Fitting a nanobody to a charged strand and a greasy loop on a cupin protein

A flat protein edge that mixes charges with oily patches is awkward to bind, because a side chain that suits one spot can sit badly a few ångströms away. The target here is a cupin domain-containing protein from Oceanospirillaceae, and the binder is a nanobody. All structures and binding effects below are inferred by computation; none has been observed in an experiment.

Target sequence: MTRIDLIKMEGARVARISLAPGEISPNHYHTEVVENVVCLAGKLEIRFDDSSKTEVLVPGNIYEIKPEEPHFLINLCDSTSEYLLVQKGAYDFVPAQ
Starting nanobody sequence: QVQLVESGGGLVQAGGSLRLSCAASGFKVSDVETYWYRQAPGKEREWVAAIDSNLDFPEYADSVKGRFTISRDNAKNTVYLQMNSLKPEDTAVYYCYVYVGRQYWGQGTQVTVSA

Predicted structure:
Amino acid sequence: MTRIDLIKMEGARVARISLAPGEISPNHYHTEVVENVVCLAGKLEIRFDDSSKTEVLVPGNIYEIKPEEPHFLINLCDSTSEYLLVQKGAYDFVPAQ
Amino acid sequence: QVQLVESGGGLVQAGGSLRLSCAASGFKVSDVETYWYRQAPGKEREWVAAIDSNLDFPEYADSVKGRFTISRDNAKNTVYLQMNSLKPEDTAVYYCYVYVGRQYWGQGTQVTVSA
Repeated sequence: MTRIDLIKMEGARVARISLAPGEISPNHYHTEVVENVVCLAGKLEIRFDDSSKTEVLVPGNIYEIKPEEPHFLINLCDSTSEYLLVQKGAYDFVPAQ
Repeated sequence: QVQLVESGGGLVQAGGSLRLSCAASGFKVSDVETYWYRQAPGKEREWVAAIDSNLDFPEYADSVKGRFTISRDNAKNTVYLQMNSLKPEDTAVYYCYVYVGRQYWGQGTQVTVSA
């Protein structure tokens, strides 16, 4: 997984993230941050701790993840997938298992 | 193999200072965001600070802003937490954390701040 931070300021973060085939992002949540995931390339799946909820993203799709929702992303392709991560709110990072 | 080792904890009087170190091996600290957490007795582990890999932009929990400074030394492959103006409520075990294919935690270092 590679991460390139594009913007960091009080109350906002924007990063570009690349997942190689079979890579996953950290399972985590934020207490106040609203996240928007913008698929840029490939195909992504967002999985939540509530197994009844998944979201599949192709390029141009956007999904909003609310605070207090533990989640991770999976690259569904045999090639690299990329997304833009747009975060708004007071930052923290709570790892989940 | 990925490993994180914290050091620099100890007993200090209120108003004192400590510098924690997180020595990394099996990856480069310049490639990933590094986080500090702390856990006081009977409390949940809480986020303290983070430093990103490319902008060198530190972020802090409100409770430590202005008192704590996170920094990175790429040549030593080490991340630091400088803690100034320490208070008894800063008493906790301090952990560093990274995600490199999976999550990794250090063993922790105890910080005790006496009145």

Residues are numbered sequentially along each chain. On the target, one strand carries R3, D5, K8 and R13, so positive and negative charges lie close together, with I4, L6 and I7 among them. Beside it, loops offer M1, I24, S25 and P26 on one side and Y91, F93 and P95 on the other.

The starting nanobody meets the strand mostly with CDR2 and with E33 of CDR1. Its Y35, Y37, Y97 and W105 gather around the target's F93 and P95, while Y99 of CDR3 covers M1, S25 and P26. Each mutant below is compared with the parent, the best design so far.

The first mutant carries S53Q+F57Y, both in CDR2. The model ranks it about level with the parent, which stays. S53 makes only slight contact with the target's R3, whereas Q53's side chain hydrogen-bonds to R3's backbone. Y57 keeps F57's backbone hydrogen bond to K8 and its packing there, and adds contact with M9 and a side-chain bond to E10's backbone. Perhaps the new polar bonds only repay the cost of taking polar groups out of water.

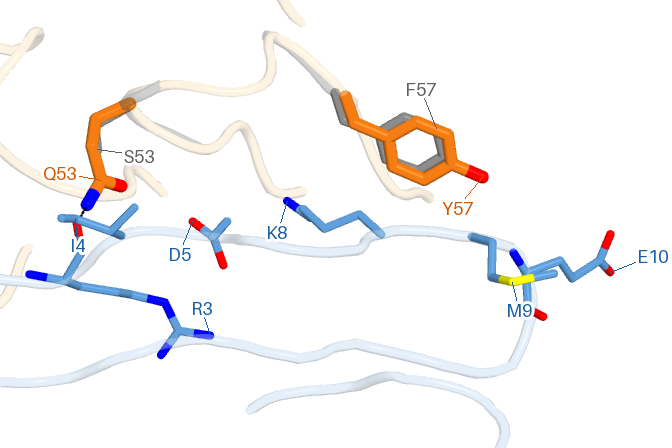
Close-up of S53Q and F57Y near target residues R3, K8, M9 and E10, with old side chains gray, new ones orange and the target blue. In every panel, a dashed line is a polar contact in that particular model; the text counts only contacts that most of the models share.

Next comes N54S+F57L+Y97W+Y99R, spanning CDR2 and CDR3. This mutant is expected to be a much weaker binder, and the parent stays. In the parent, N54 bonds to D5's backbone, F57 packs on K8, Y97 packs on F93 and P95, and Y99 packs on M1, S25 and P26 while bonding to the backbone of I24 and S25. For the mutant, the model cannot settle on a reliable placement, so its contacts are unknown. One possible factor is that R99 swaps an aromatic ring for a charged, flexible chain, but four substitutions share the result.

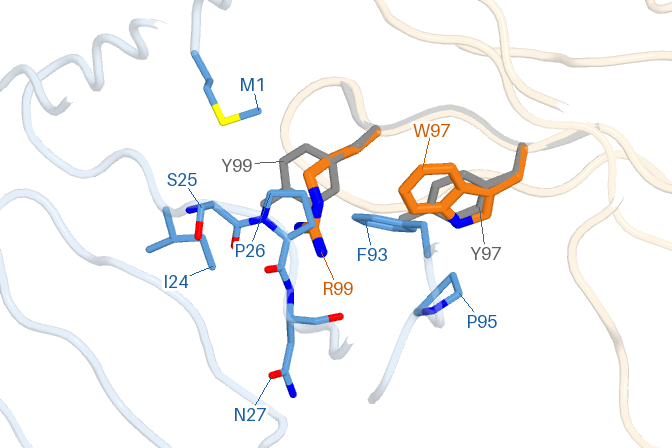
Close-up of Y97W and Y99R, laid onto the earlier design's pose, near target residues M1, S25, P26, F93 and P95.

The next mutant is E33Q+Y99W, one substitution in CDR1 and one in CDR3. Its modelled interaction is essentially unchanged, so the parent is kept. E33 forms salt bridges with the target's K8 and R13; Q33 instead hydrogen-bonds to R3 and packs on it. W99 loses Y99's bonds to the loop backbone but packs on I24, S25 and P26. The broader ring may roughly make up for the lost polar bonds.

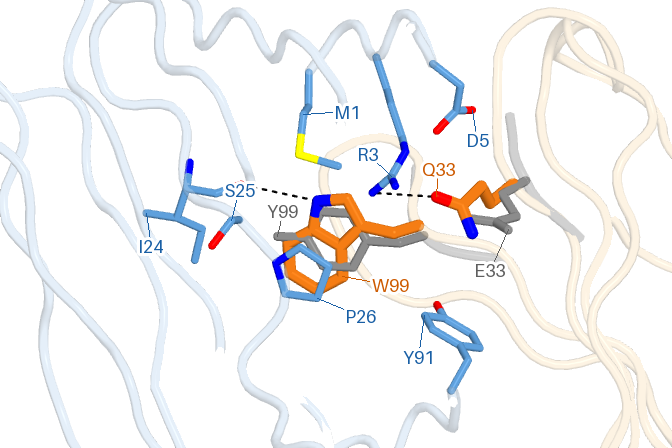
Close-up of E33Q and Y99W near target residues R3, I24, S25 and P26.

The same two substitutions return with two more in CDR2: E33Q+D52S+S53T+Y99W. This mutant is more likely to bind, by the model, and all four changes are carried forward. Q33 and W99 make the same contacts as before. D52 has a salt bridge to K8 but also lies near the target's D5, a like charge; S52 touches both only lightly. T53's side chain bonds to R3's backbone. Since E33Q+Y99W alone changes little, the gain seems to come with D52S+S53T, perhaps partly by easing repulsion from D5.

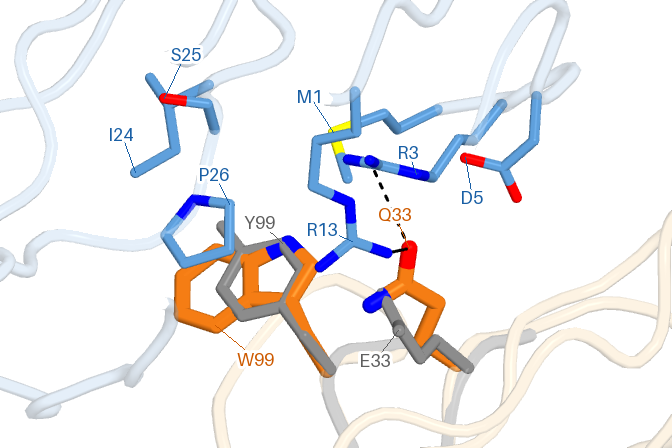
Close-up of E33Q and Y99W, within the four-substitution mutant, near target residues R3, I24, S25 and P26.

From this new parent, the next mutant takes Q33K+L55N+P58D+W99H. Its modelled interaction gets much weaker, and the parent stays. The parent's Q33 bonds to R3, L55 packs on D5, P58 lightly touches K8, and W99 packs on I24, S25 and P26. Again no placement of the mutant is reliable. K33 would bring a positive charge towards R3, which may repel it, though the four effects cannot be separated.

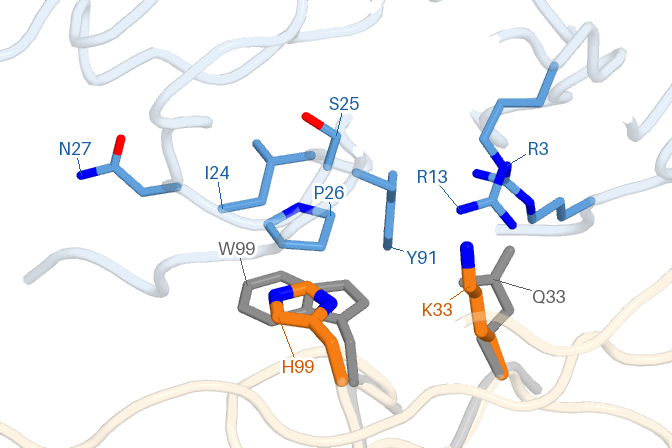
Close-up of Q33K and W99H, laid onto the earlier design's pose, near target residues R3, I24, S25 and P26.

P58G is a single substitution in CDR2. It is expected to make a stronger binder, and it is carried forward. Position 58 barely meets K8 before or after, so its own contacts explain little. Elsewhere, T53 gains a hydrogen bond to D5. Glycine is more flexible than proline, which may let the loop settle better.

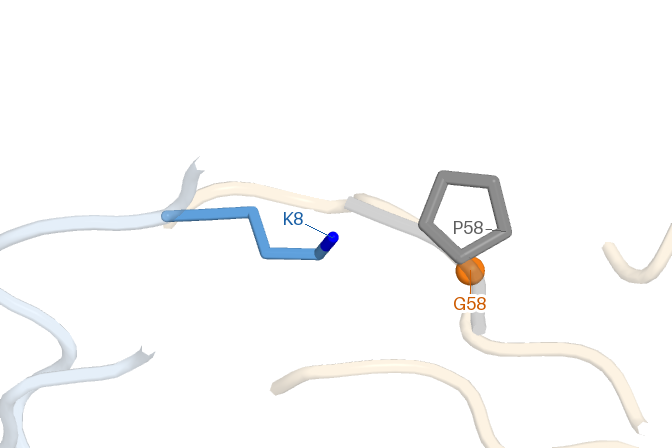
Close-up of P58G near target residue K8.

K28T+Y35F changes two CDR1 positions. By the model, this mutant is more likely to bind than the parent, and both substitutions are carried forward. Position 28 has no steady contact with the target in either design. Y35 packs on F93, while F35 packs on both Y91 and F93, and L55 also reaches L6. Losing a hydroxyl may suit this aromatic pocket, but K28T is not ruled out as a contributor.

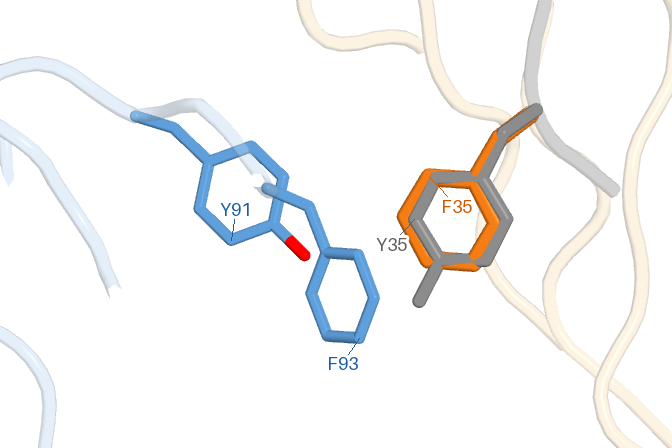
Close-up of Y35F near target residues Y91 and F93.

Now Q33E+F35Y+T53P+Q103D is tried on that parent. The predicted binding is far weaker, and the parent stays. E33 regains salt bridges with K8 and R13 but sits near D5, and Y35 no longer packs on Y91. T53 has bonded to R3's backbone and to D5, whereas P53 only brushes both. Q103's slight contact with P95 disappears. S52 and L55 gain contact with K8, but L55 leaves L6 and I7. Proline's side chain cannot hydrogen-bond, a likely part of the loss.

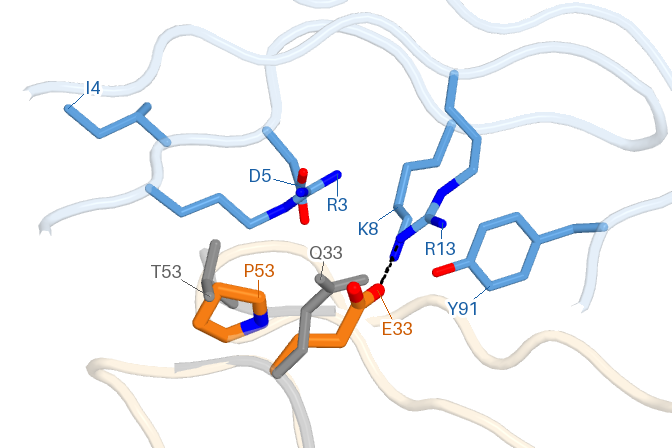
Close-up of Q33E and T53P near target residues R3, D5, K8 and R13.

F35Y+F57I follows, in CDR1 and CDR2. This one is expected to be a much weaker binder, so the parent is retained. Y35 packs on F93 but not Y91, and I57 keeps K8 but drops D5. L55 also loses L6 and I7, while framework K65 gains a salt bridge with E10. Isoleucine lacks the broad ring of phenylalanine, which may matter here, though the two substitutions are not separated.

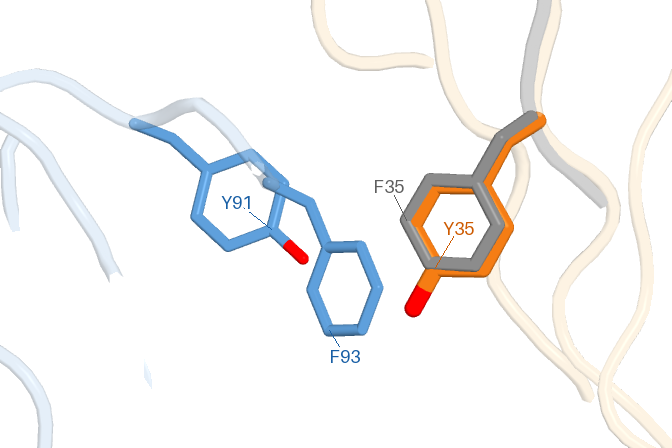
Close-up of F35Y near target residues Y91 and F93.

Q33E+T53S revisits the strand-facing side. The modelled interaction gets weaker, and the parent stays. E33 forms salt bridges with R3, K8 and R13, yet lies near D5. S53 makes only light contact with R3 and D5, without T53's hydrogen bonds. Repulsion from D5 may offset some of the new attraction, but either substitution could be responsible.

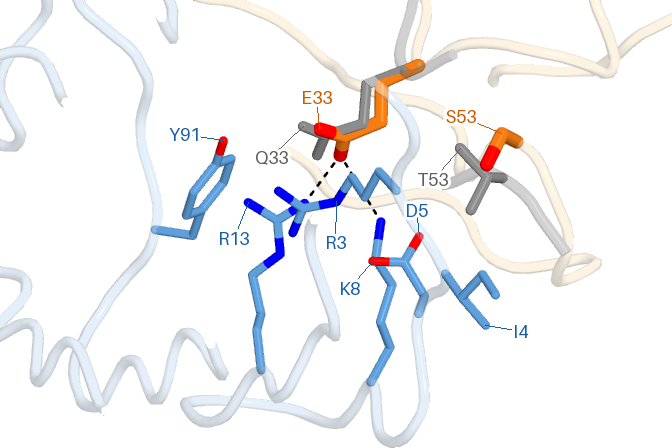
Close-up of Q33E and T53S near target residues R3, D5, K8 and R13.

W99L changes CDR3 alone. The mutant is much less likely to bind, by the model, and W99 remains. W99 packs on M1, I24, S25 and P26; L99 packs only on P26 and F93, and Y37 loses its packing on F93. Leucine is probably too small to cover the loop as tryptophan does.

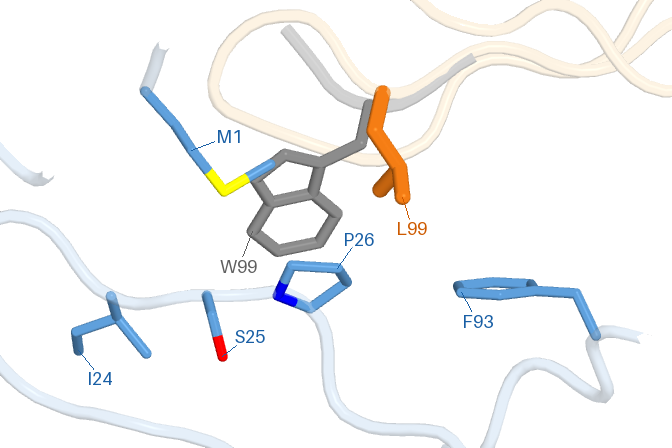
Close-up of W99L near target residues M1, I24, S25, P26 and F93.

S52D puts an acid back into CDR2, again alone. It is expected to give a weaker binder, and the parent keeps S52. S52 only grazes D5, whereas D52 packs against it with the same charge. L55 loses L6 and I7, and F57 loses D5. Repulsion between the two acids is the likely reason.

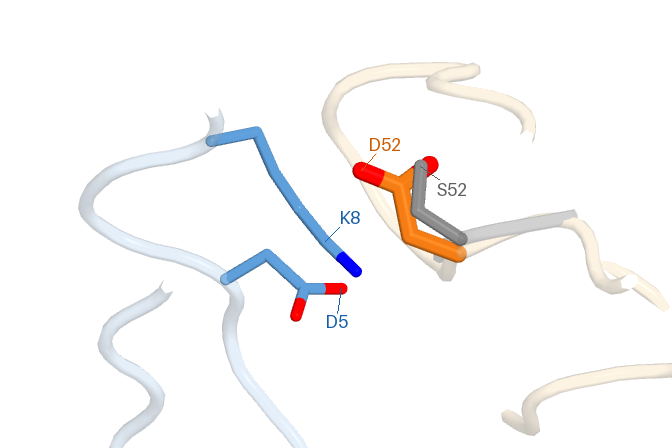
Close-up of S52D near target residues D5 and K8.

W99I tests another aliphatic side chain in CDR3. The predicted interaction becomes far weaker, so the parent is unchanged. I99 packs on M1, P26 and F93 but misses I24 and S25, and Y37 again loses F93. As with leucine, the smaller, non-aromatic side chain probably covers too little of the loop.

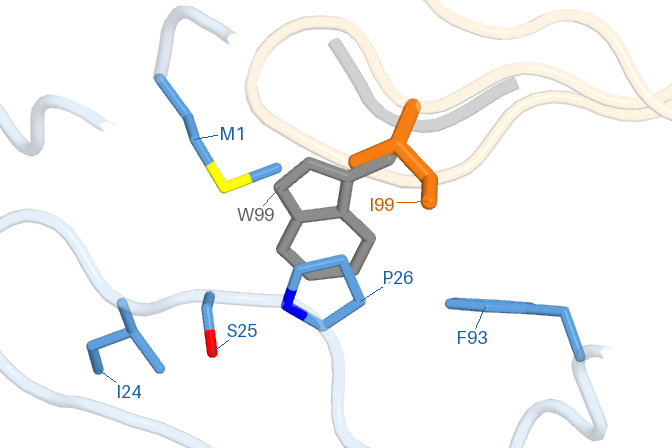
Close-up of W99I near target residues M1, I24, S25, P26 and F93.

N54Q lengthens one CDR2 side chain while keeping its amide. The model expects weaker binding, and N54 stays. Both side chains pack on I4 and D5 and bond to D5's backbone, so the contacts do not explain the drop. Glutamine's extra flexibility may make the same bond costlier to hold.

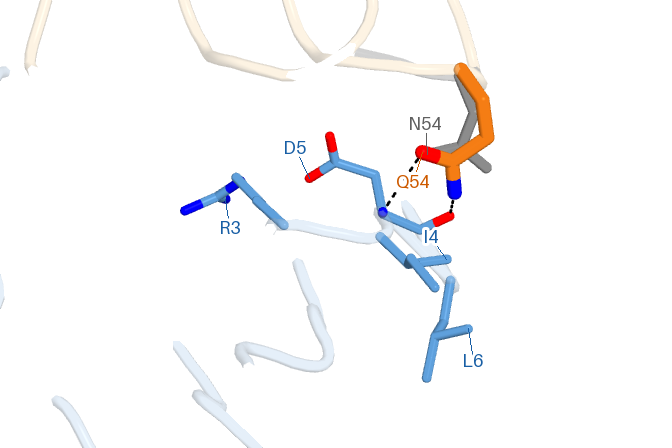
Close-up of N54Q near target residues I4 and D5.

T53Y+L55H+E59L+W99M replaces three CDR2 residues and one in CDR3. This mutant is far less likely to bind, by the model, and the parent stays. The nanobody moves to a different placement: Y53 meets I24 and N27, H55 meets D49 and F72, L59 packs on G22 and I74, and M99 has no steady contact. E59's salt bridges with K8 and R13 are gone, and a neutral leucine cannot replace them, though no single substitution can be blamed.

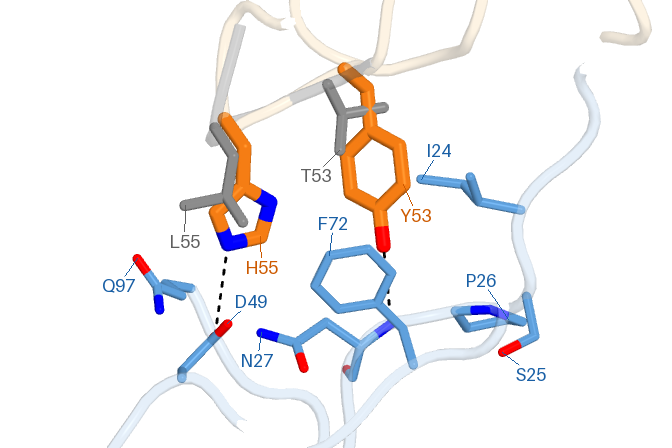
Close-up of T53Y and L55H, with the old binder laid onto the new pose, near target residues I24, N27, D49 and F72.

F35Y+A50V+S52F+F57W mostly adds bulk. The modelled interaction is much weaker, and the parent is kept. New contacts do appear: Y35 hydrogen-bonds to Y91, V50 packs on Y91, F52 packs on R3 and Y91, and W57 reaches R13. However, Y37 loses F93, T53 loses its packing on R3, and L55 loses L6. The larger side chains may crowd their neighbors out of place.

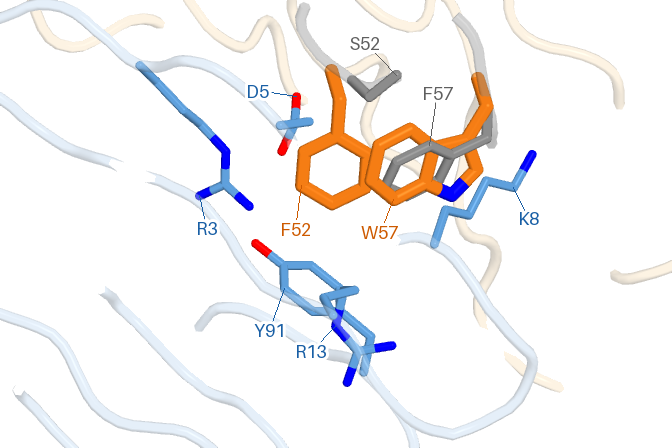
Close-up of S52F and F57W near target residues R3, D5, K8, R13 and Y91.

The best design overall is therefore the K28T+Y35F mutant, which also carries E33Q, D52S, S53T, P58G and Y99W. It is predicted to bind far more strongly than the starting nanobody.

Final nanobody sequence: QVQLVESGGGLVQAGGSLRLSCAASGFTVSDVQTFWYRQAPGKEREWVAAISTNLDFGEYADSVKGRFTISRDNAKNTVYLQMNSLKPEDTAVYYCYVWVGRQYWGQGTQVTVSA

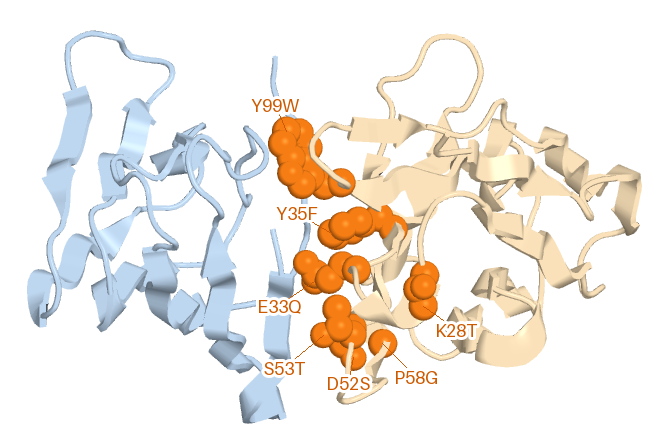
The whole final complex, with the target pale blue, the binder pale orange, and the side chains that differ from the start shown as orange spheres.

What does this target want from a binder? At the loop around M1, I24, S25 and P26, the predictions favor a broad aromatic at position 99. Tryptophan clearly outranks leucine and isoleucine there, while its edge over tyrosine is unproven. Around Y91, F93 and P95, they favor aromatics at 35, 37, 97 and 105, with phenylalanine at 35 probably better than tyrosine.

Along the charged strand, the predictions favor small, neutral S52 over aspartate, which faces D5. They also favor T53, which hydrogen-bonds to R3 and D5, and neutral Q33, though the evidence for these two comes from combined substitutions. N54 is preferred to the longer glutamine. L55 and F57 supply packing, and E59 pairs with K8 and R13; their replacements fail only in groups, and F57Y with S53Q is neutral. Glycine is favored over proline at 58.

The main things to avoid are an added acid near D5, a small aliphatic at 99, and bulk that costs neighboring residues their contacts. A new salt bridge or a longer contact list is not, by itself, a sign of stronger predicted binding.